The target is a DUF1311 domain-containing protein from Geobacteraceae, possibly a single domain of it.

Target sequence: MRGLTITVCLLTILLTATSSHSALKITETDRIDDAYSACLDKSKGVTANMNNCSGDAISKMDKRMNQVYKALMEKLPKPKQELLKNTQRKWLAWRTTEQDLSYALDPNEGGTLQSVSAGGFAYEMLKRRVQELERYLNELEL

Starting nanobody, numbered sequentially along the chain: QVQLVESGGGLVQAEGSLRLSCLVSGDIFDIYILGWYRQAPGKQREFVARINDEDDTKYADSVRGRFTISKDNSKKTLYLQMGSLQPEDTAVYYCRLDQSITYWGQGTQVTVSS

Backbone model:
């Protein structure tokens, strides 16, 4: 029964070749997130510096969203392009109202920490949506 | 970095007209909403009109039929044509862009005298 050993080796090679492929696609979002965390660490809790960190991170993640959205639109056939446009438009509307609710419910209302919390929340909503779009793009690029 | 710059505000008599402009500099995404908001003294900022990337429009009830929102994509400019102006329209008018985040302009004063 020596032939089963050769077949198992071929299957193992095939499985390892397919498994390494998807883990590497999210590195730019991770770089932005790491830079944001490092910026916050260097801010020493000063609210003006923390707000600058959030502004920079949001700007970079904003550009990343546009890149991923455009890449998706280039790969999708027109009926699916309309689905993506629709969901992105609904996300935009939802994000606006969710940001308003989060700001209104902030326990730091009226203090300087409220702007810091709002910036962090806006960044996290943006990052989460970018990661969702990146997952779609990764599936198309397989 | 996105920036919004409003212009065209000023003093006008009741029943007059003004056209506001908002120049958008920086990257505009494929999916966006451009809008006008206003804030009268002692009041909260309120919605006036919006237009999206497909030219779909919406107006506040208080301005419908008197104001017209439009845009010129080649000039990256948003417009608000305001007609039949009344003293109650006196406010600072703000341009707003929603794409991945929200951007605001500095505002332009509109004053309607009786």
């Amino acid at each position: 029964m020596r032939g089963l050993t050769i077949t198992v080796c071929l299957l193992t090679i095939l499985l390892t070749a397919t498994s390494s492929h998807s883990a590497l696609k999210i590195t730019e979002t991770d770089r932005i997130d790491d830079a944001y965390s490092a910026c916050l660490d260097k801010s020493k809790g000063v609210t003006a510096n923390m707000n600058n960190c959030s502004g920079d991170a949001i700007s970079k993640m904003d550009k990343r969203m546009n890149q991923v959205y455009k890449a998706l639109m280039e790969k999708l056939p027109k009926p699916k392009q309309e689905l993506l446009k629709n969901t992105q438009r609904k996300w935009l509307a939802w994000r606006t109202t969710e940001q308003d609710l989060s700001y209104a419910l902030d326990p730091n209302e009226g203090g300087t920490l409220q702007s810091v919390s709002a910036g962090g929340f806006a960044y996290e909503m943006l990052k989460r949506r970018v990661q969702e779009l990146e997952r779609y793009l990764n599936e198309l690029e397989l | 970095q996105v920036q919004l710059v409003e212009s065209g505000g000023g003093l006008v008599q009741a029943e007059g007209s003004l056209r506001l402009s908002c120049l958008v500099s920086g990257d505009i995404f494929d999916i966006y909403i451009l809008g006008w908001y206003r804030q009268a003294p002692g009041k909260q900022r309120e919605f006036v009109a919006r237009i999206n990337d497909e030219d779909d429009t919406k107006y506040a009830d208080s301005v419908r039929g008197r104001f017209t929102i439009s845009k010129d994509n080649s000039k990256k400019t948003l417009y608000l044509q305001m007609g039949s102006l009344q003293p109650e329209d006196t406010a600072v008018y703000y341009c707003r862009l929603d794409q991945s985040i929200t951007y605001w302009g500095q505002g332009t004063q509109v004053t309607v005298s009786s």

All structures and binding effects described here are computed, and none is measured.

In the first round, the predicted effect of N52→R on binding is detrimental. N52, in the binder's CDR2, only grazes target R89, and the arginine variant yields no reliable binding pose. A long, positively charged side chain beside another arginine may be disfavored, although no dependable structure is available to support this. The starting design remains the reference, the best design so far.

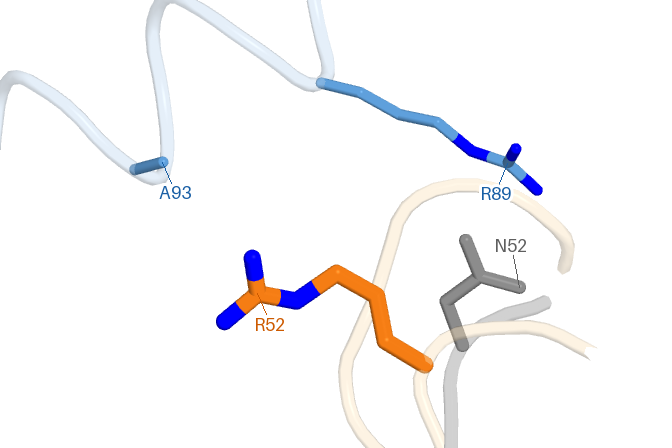
N52→R near target R89 and A93, with the old side chain in gray, the new one in orange and target residues in blue. These views use one predicted model apiece and draw its polar contacts as dashes; the description keeps to bonds found in a majority of the models.

The CDR3 variant S100→G has higher predicted affinity than the reference. The serine rests against target D62 and hydrogen-bonds to it, while its backbone bonds to target R95. Glycine gives up the side-chain contacts and keeps the backbone bond. The improvement suggests that close approach or backbone freedom is worth more here than the hydroxyl group. This variant becomes the reference.

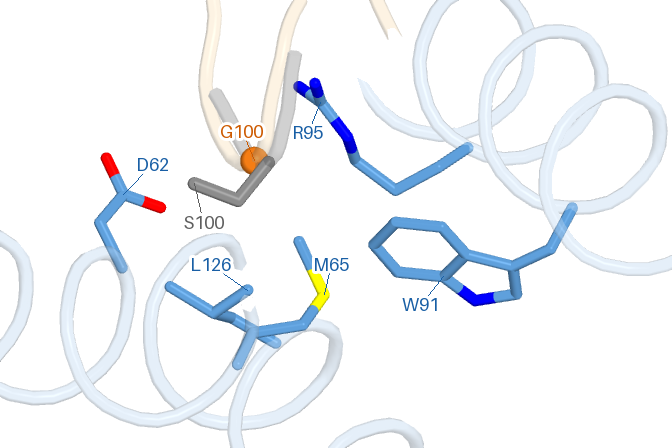
S100→G with target D62, M65, W91, R95 and L126.

The I31→T mutant looks like a large step backward in the prediction. In CDR1, I31 lies against target Y69, Q88 and R89, and with threonine the complex cannot be modelled with confidence. Threonine retains the branched shape but is shorter and carries a hydroxyl, so the site probably depends on nonpolar contact with the tyrosine ring and the hydrocarbon portions of its neighbors. I31 is retained.

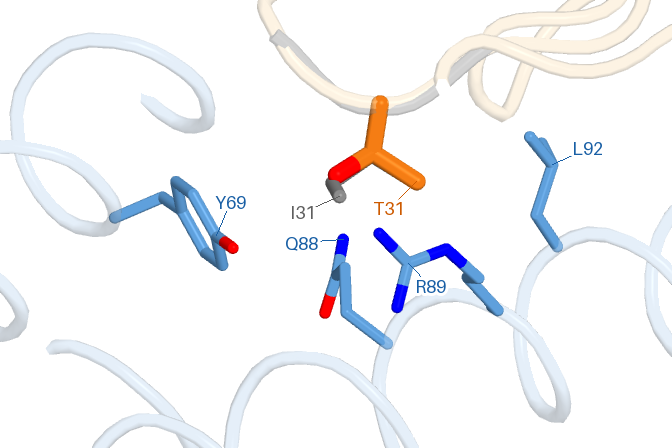
I31→T, laid onto the earlier design's pose, with target Y69, Q88, R89 and L92.

With T102→Y, the binder is predicted to hold the target less firmly. The CDR3 threonine hydrogen-bonds to target R95, whereas tyrosine leans on target T96 instead. Binder D98 gains a hydrogen bond to T96, but the new contacts apparently do not compensate for replacing a compact polar residue with a bulky ring. The reference is unchanged.

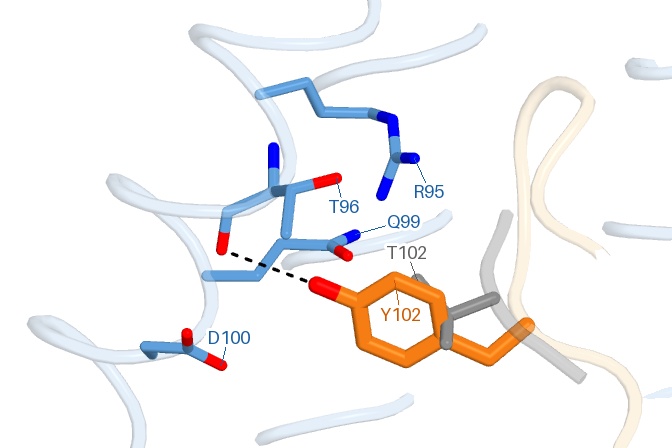
T102→Y with target R95, T96, Q99 and D100.

R96→Q in CDR3 is expected to lower affinity. The arginine makes only marginal contact with target T96 and D100, and glutamine makes no persistent contact at all. Binder D98 again gains a bond to T96, while binder Y103 loses its hydrogen bond to target D62. The positive charge may complement D100 even at a distance, or the arginine may help position the loop. R96 stays.

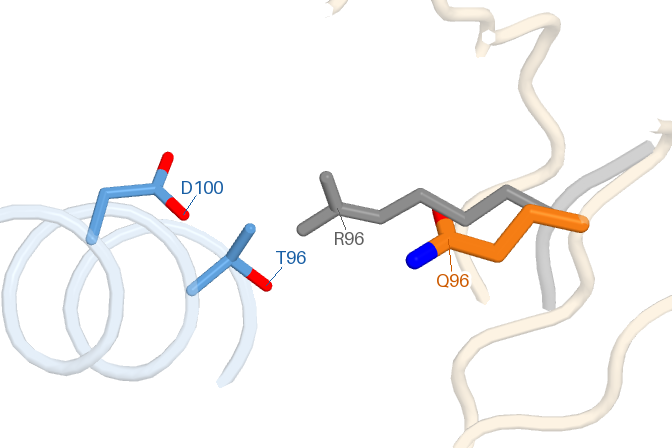
R96→Q with target T96 and D100.

The computed effect of G100→I is strongly detrimental. Isoleucine adds contacts with target D62 and M65, but the backbone bond to target R95 disappears. The disturbance spreads: binder F29 leaves target D62, binder D30 leaves target Y69, and binder T102 loses its bond to R95. Since glycine also outperforms serine, the likely explanation is that a side chain here keeps CDR3 from seating closely. Glycine is kept.

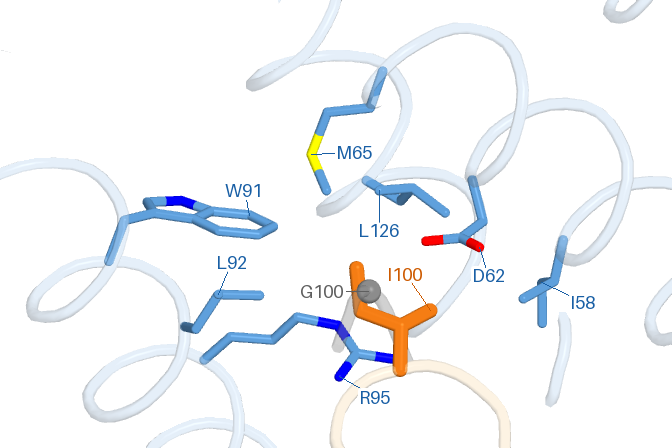
G100→I with target I58, D62, M65, W91, L92, R95 and L126.

The CDR2 variant D53→W shows a large drop in predicted affinity. D53 forms a salt bridge with target R89. Tryptophan can lie against that arginine but cannot pair with its charge, and the neighboring binder residue E54 also stops packing against R89. The position appears to need the compact carboxylate more than additional surface, and the substitution is discarded.

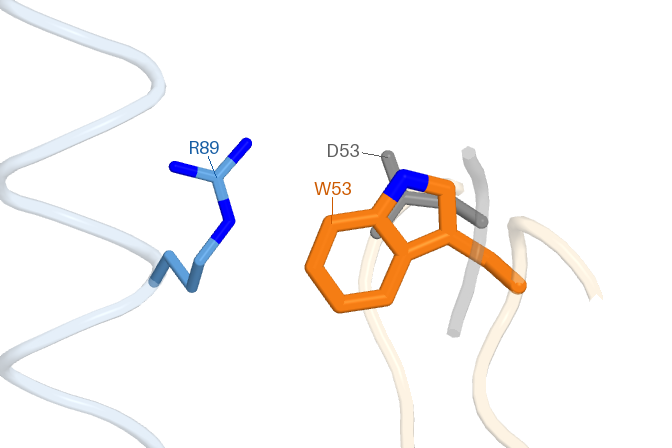
D53→W with target R89.

The T102→Q mutant is modelled as a step backward. Its hydrogen bond goes to target Q99 in place of R95. Binder I33, D53 and D98 gain contacts with target A93, R89 and T96, respectively, while binder F29 and Y103 lose contacts with target D62, and binder D30 with target Y69. Both larger replacements for T102 fare worse, which suggests that a short side chain fits best. Threonine remains.

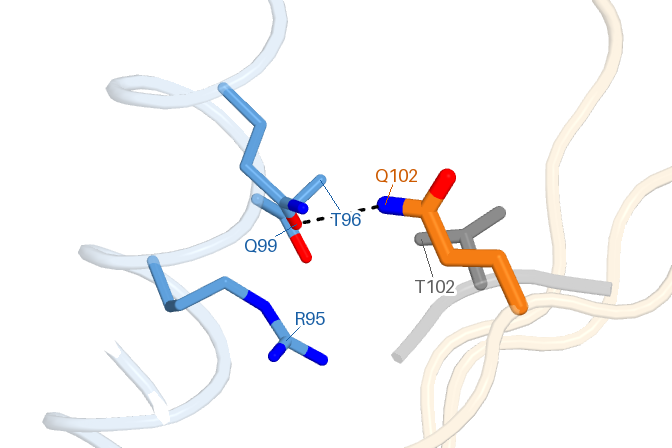
T102→Q with target R95, T96 and Q99.

With I31→D, the binder's predicted hold on the target is much weaker. No credible pose replaces the one in which isoleucine meets target Y69, Q88 and R89. Aspartate might in principle pair with R89, but this result and the threonine result both point to a site that is intolerant of polar groups. The reference keeps I31.

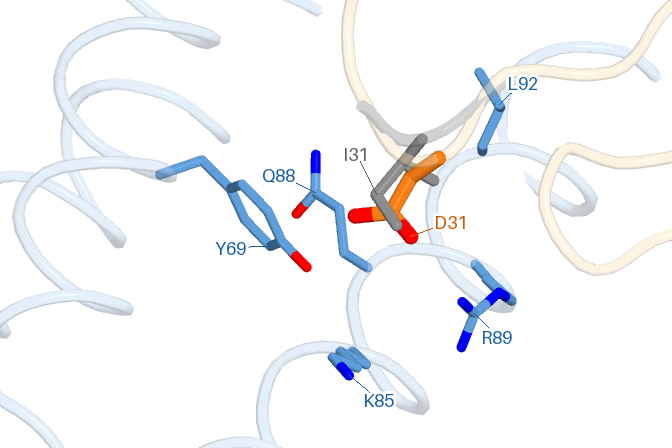
I31→D, laid onto the earlier design's pose, with target Y69, K85, Q88, R89 and L92.

E54→L in CDR2 is expected to raise affinity. Glutamate both packs against target R89 and forms a salt bridge with it, whereas leucine keeps only the packing. Elsewhere, binder Q1 gains a hydrogen bond to target S59. Because binder D53 already pairs with R89, a second acid may be redundant, and nonpolar cover for the arginine's hydrocarbon stem may be more useful. The new reference carries S100→G/E54→L.

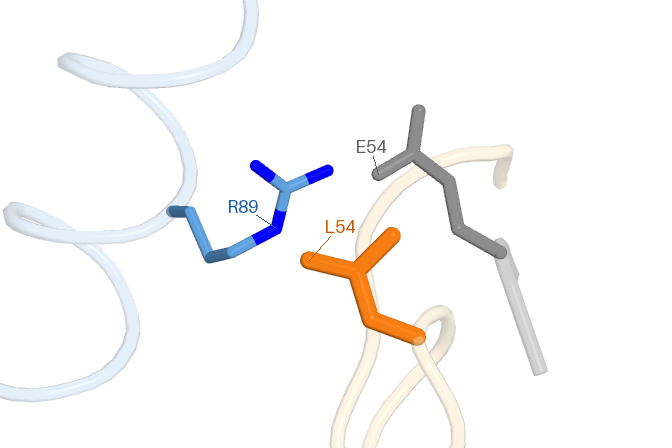
E54→L with target R89.

The predicted effect of D30→G in CDR1 is markedly unfavorable. In the current reference, D30 sits against target Y69 and forms a salt bridge with target K70. Glycine maintains neither contact, and binder F29 also loses its contact with target M65. Removing the side chain probably costs both an anchor and some rigidity in the loop. D30 is retained.

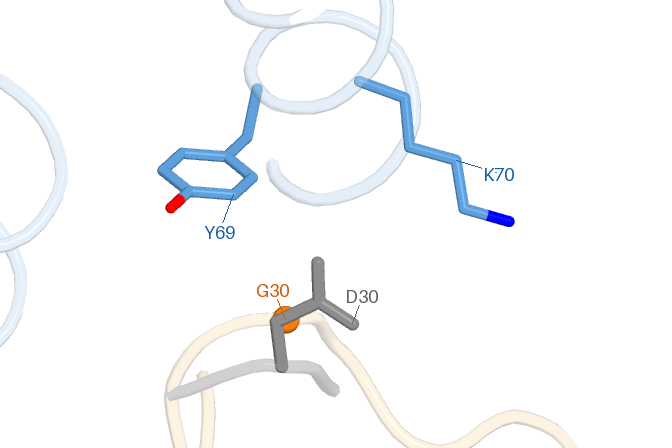
D30→G with target Y69 and K70.

Variant I33→P falls far below the reference in computed affinity. The CDR1 isoleucine makes a hydrophobic contact with target L92, and the proline variant has no trustworthy pose. Proline shortens the side chain, removes a backbone hydrogen-bond donor and restricts the backbone, any of which could account for the loss. It is not carried forward.

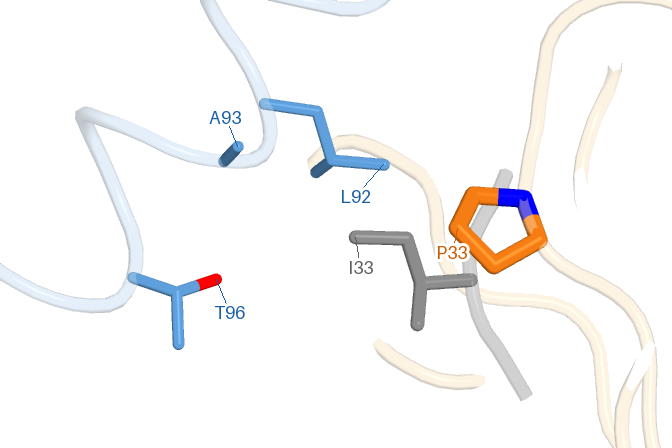
I33→P with target L92, A93 and T96.

The CDR1 double mutant F29→R/I31→V looks like an improvement in the prediction. F29 lies against target D62, M65 and N66; arginine keeps the N66 contact and forms a salt bridge with D62, a plausible match for this acidic spot. V31 preserves the isoleucine's contacts with target Q88 and R89 and, unlike the similarly shaped threonine, is entirely nonpolar.

Elsewhere, binder I33 gains contact with target A93, and the framework residues Y37 and Q44 pack against target D100 and Y103, respectively. Binder Q1 loses its bond to target S59, binder D98 its packing against target T96, and binder G100 a backbone bond to target D62 present in the reference. Neither substitution is tested alone, so the gain cannot be assigned to either. Both enter the reference.

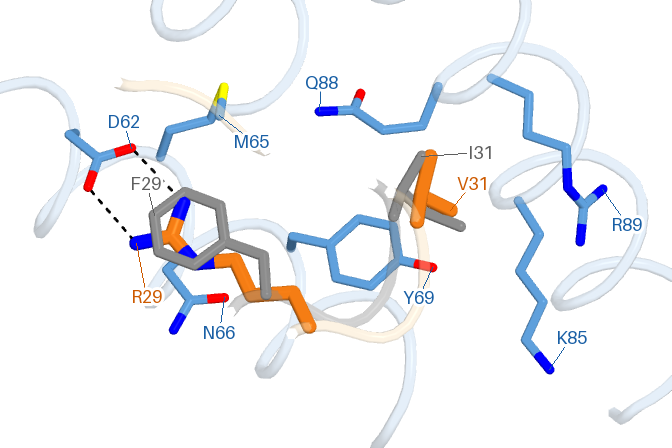
F29→R/I31→V with target D62, M65, N66, Y69, K85, Q88 and R89.

With D30→W/I33→W, the binder is predicted to hold the target far less firmly. In the reference, D30 contacts target Y69 and I33 contacts target L92 and A93, but the double mutant cannot be placed reliably. Two large rings in CDR1 may crowd the interface, although their individual effects cannot be separated. Neither is adopted.

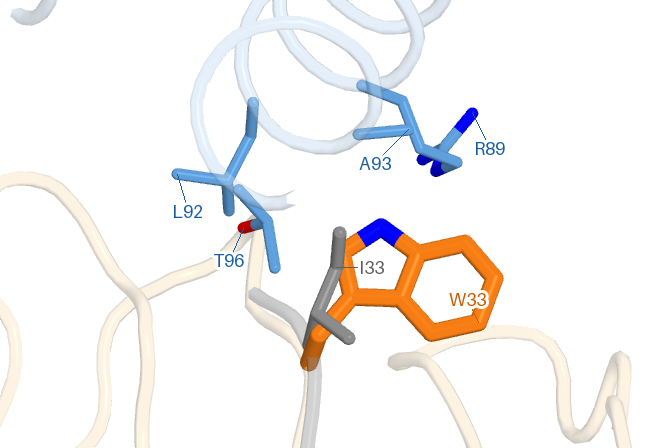
I33→W with target R89, L92, A93 and T96.

L54→I is expected to leave affinity essentially unchanged. Both side chains rest against target R89, suggesting that nonpolar character matters more at this position than the exact branching. The reference keeps leucine.

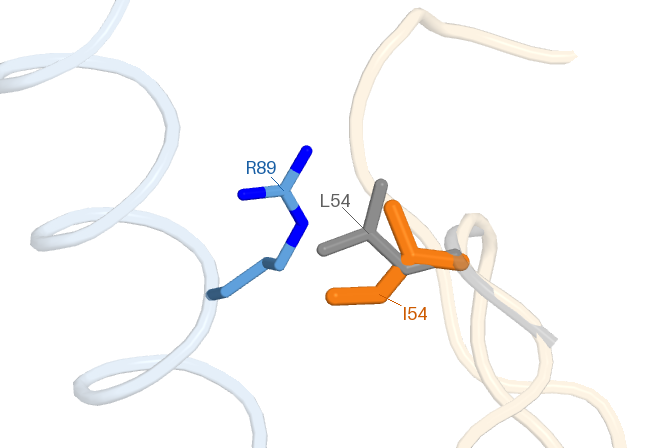
L54→I with target R89.

The computed effect of D53→N/G100→R is severely detrimental. The reference has a salt bridge from D53 to target R89 and a backbone bond from G100 to target R95, while the variant gives no dependable pose. Loss of the charge at 53 and added bulk at 100 would each be consistent with earlier rounds, but their contributions are unresolved. The reference stands.

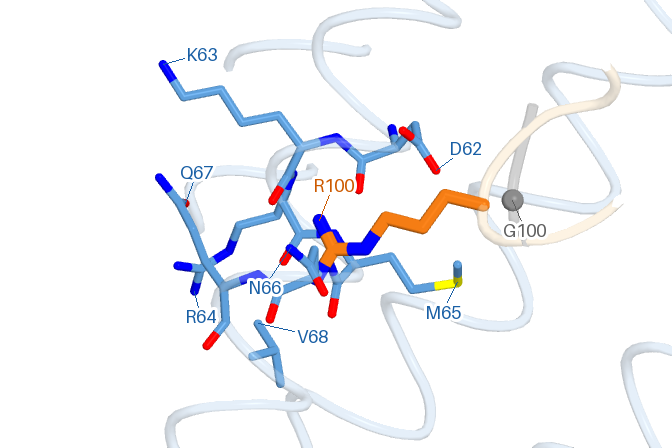
G100→R, laid onto the earlier design's pose, with target residues D62 through V68.

The best design overall is F29→R/I31→V/E54→L/S100→G. Its predicted binding is far better than that of the starting nanobody, and its interface is modelled with confidence.

Final sequence: QVQLVESGGGLVQAEGSLRLSCLVSGDIRDVYILGWYRQAPGKQREFVARINDLDDTKYADSVRGRFTISKDNSKKTLYLQMGSLQPEDTAVYYCRLDQGITYWGQGTQVTVSS

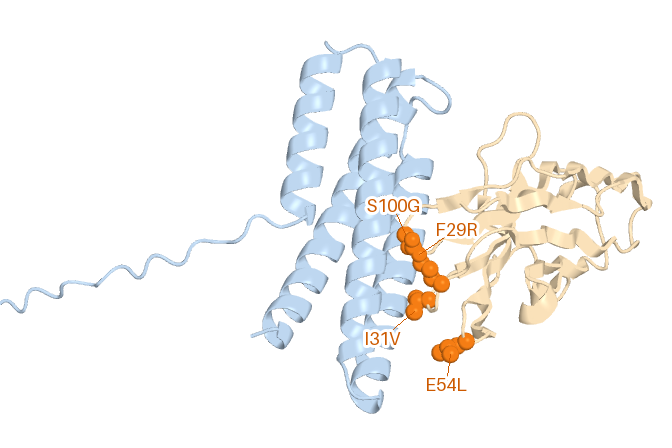
The whole final complex, with the target in pale blue, the binder in pale orange and side chains that differ from the start as orange spheres.

On this largely helical target surface, the predictions favor charge pairing alongside modest nonpolar side chains. Target R89 is best served by aspartate at binder position 53 and leucine or isoleucine at 54. CDR1 favors aspartate at 30 against target Y69, valine or isoleucine at 31 against target Q88 and R89, and isoleucine at 33 against target L92 and A93. Arginine at 29 pairs with target D62, although its benefit is seen only together with V31.

In CDR3, the predictions favor glycine at 100, whose backbone bonds to target R95, arginine at 96, which pairs with target D100 in the final model, and threonine at 102, which there bonds to target Q99. Positions left unvaried also contribute: binder D98 pairs with target R95, binder I101 contacts target I58 and D62, and framework Y37, Q44 and R45 engage target D100, Y103 and E109. The predictions disfavor polar residues at 31, glycine at 30, proline at 33, arginine at 52, loss of the charge at 53 or 96, and added bulk at 100 or 102.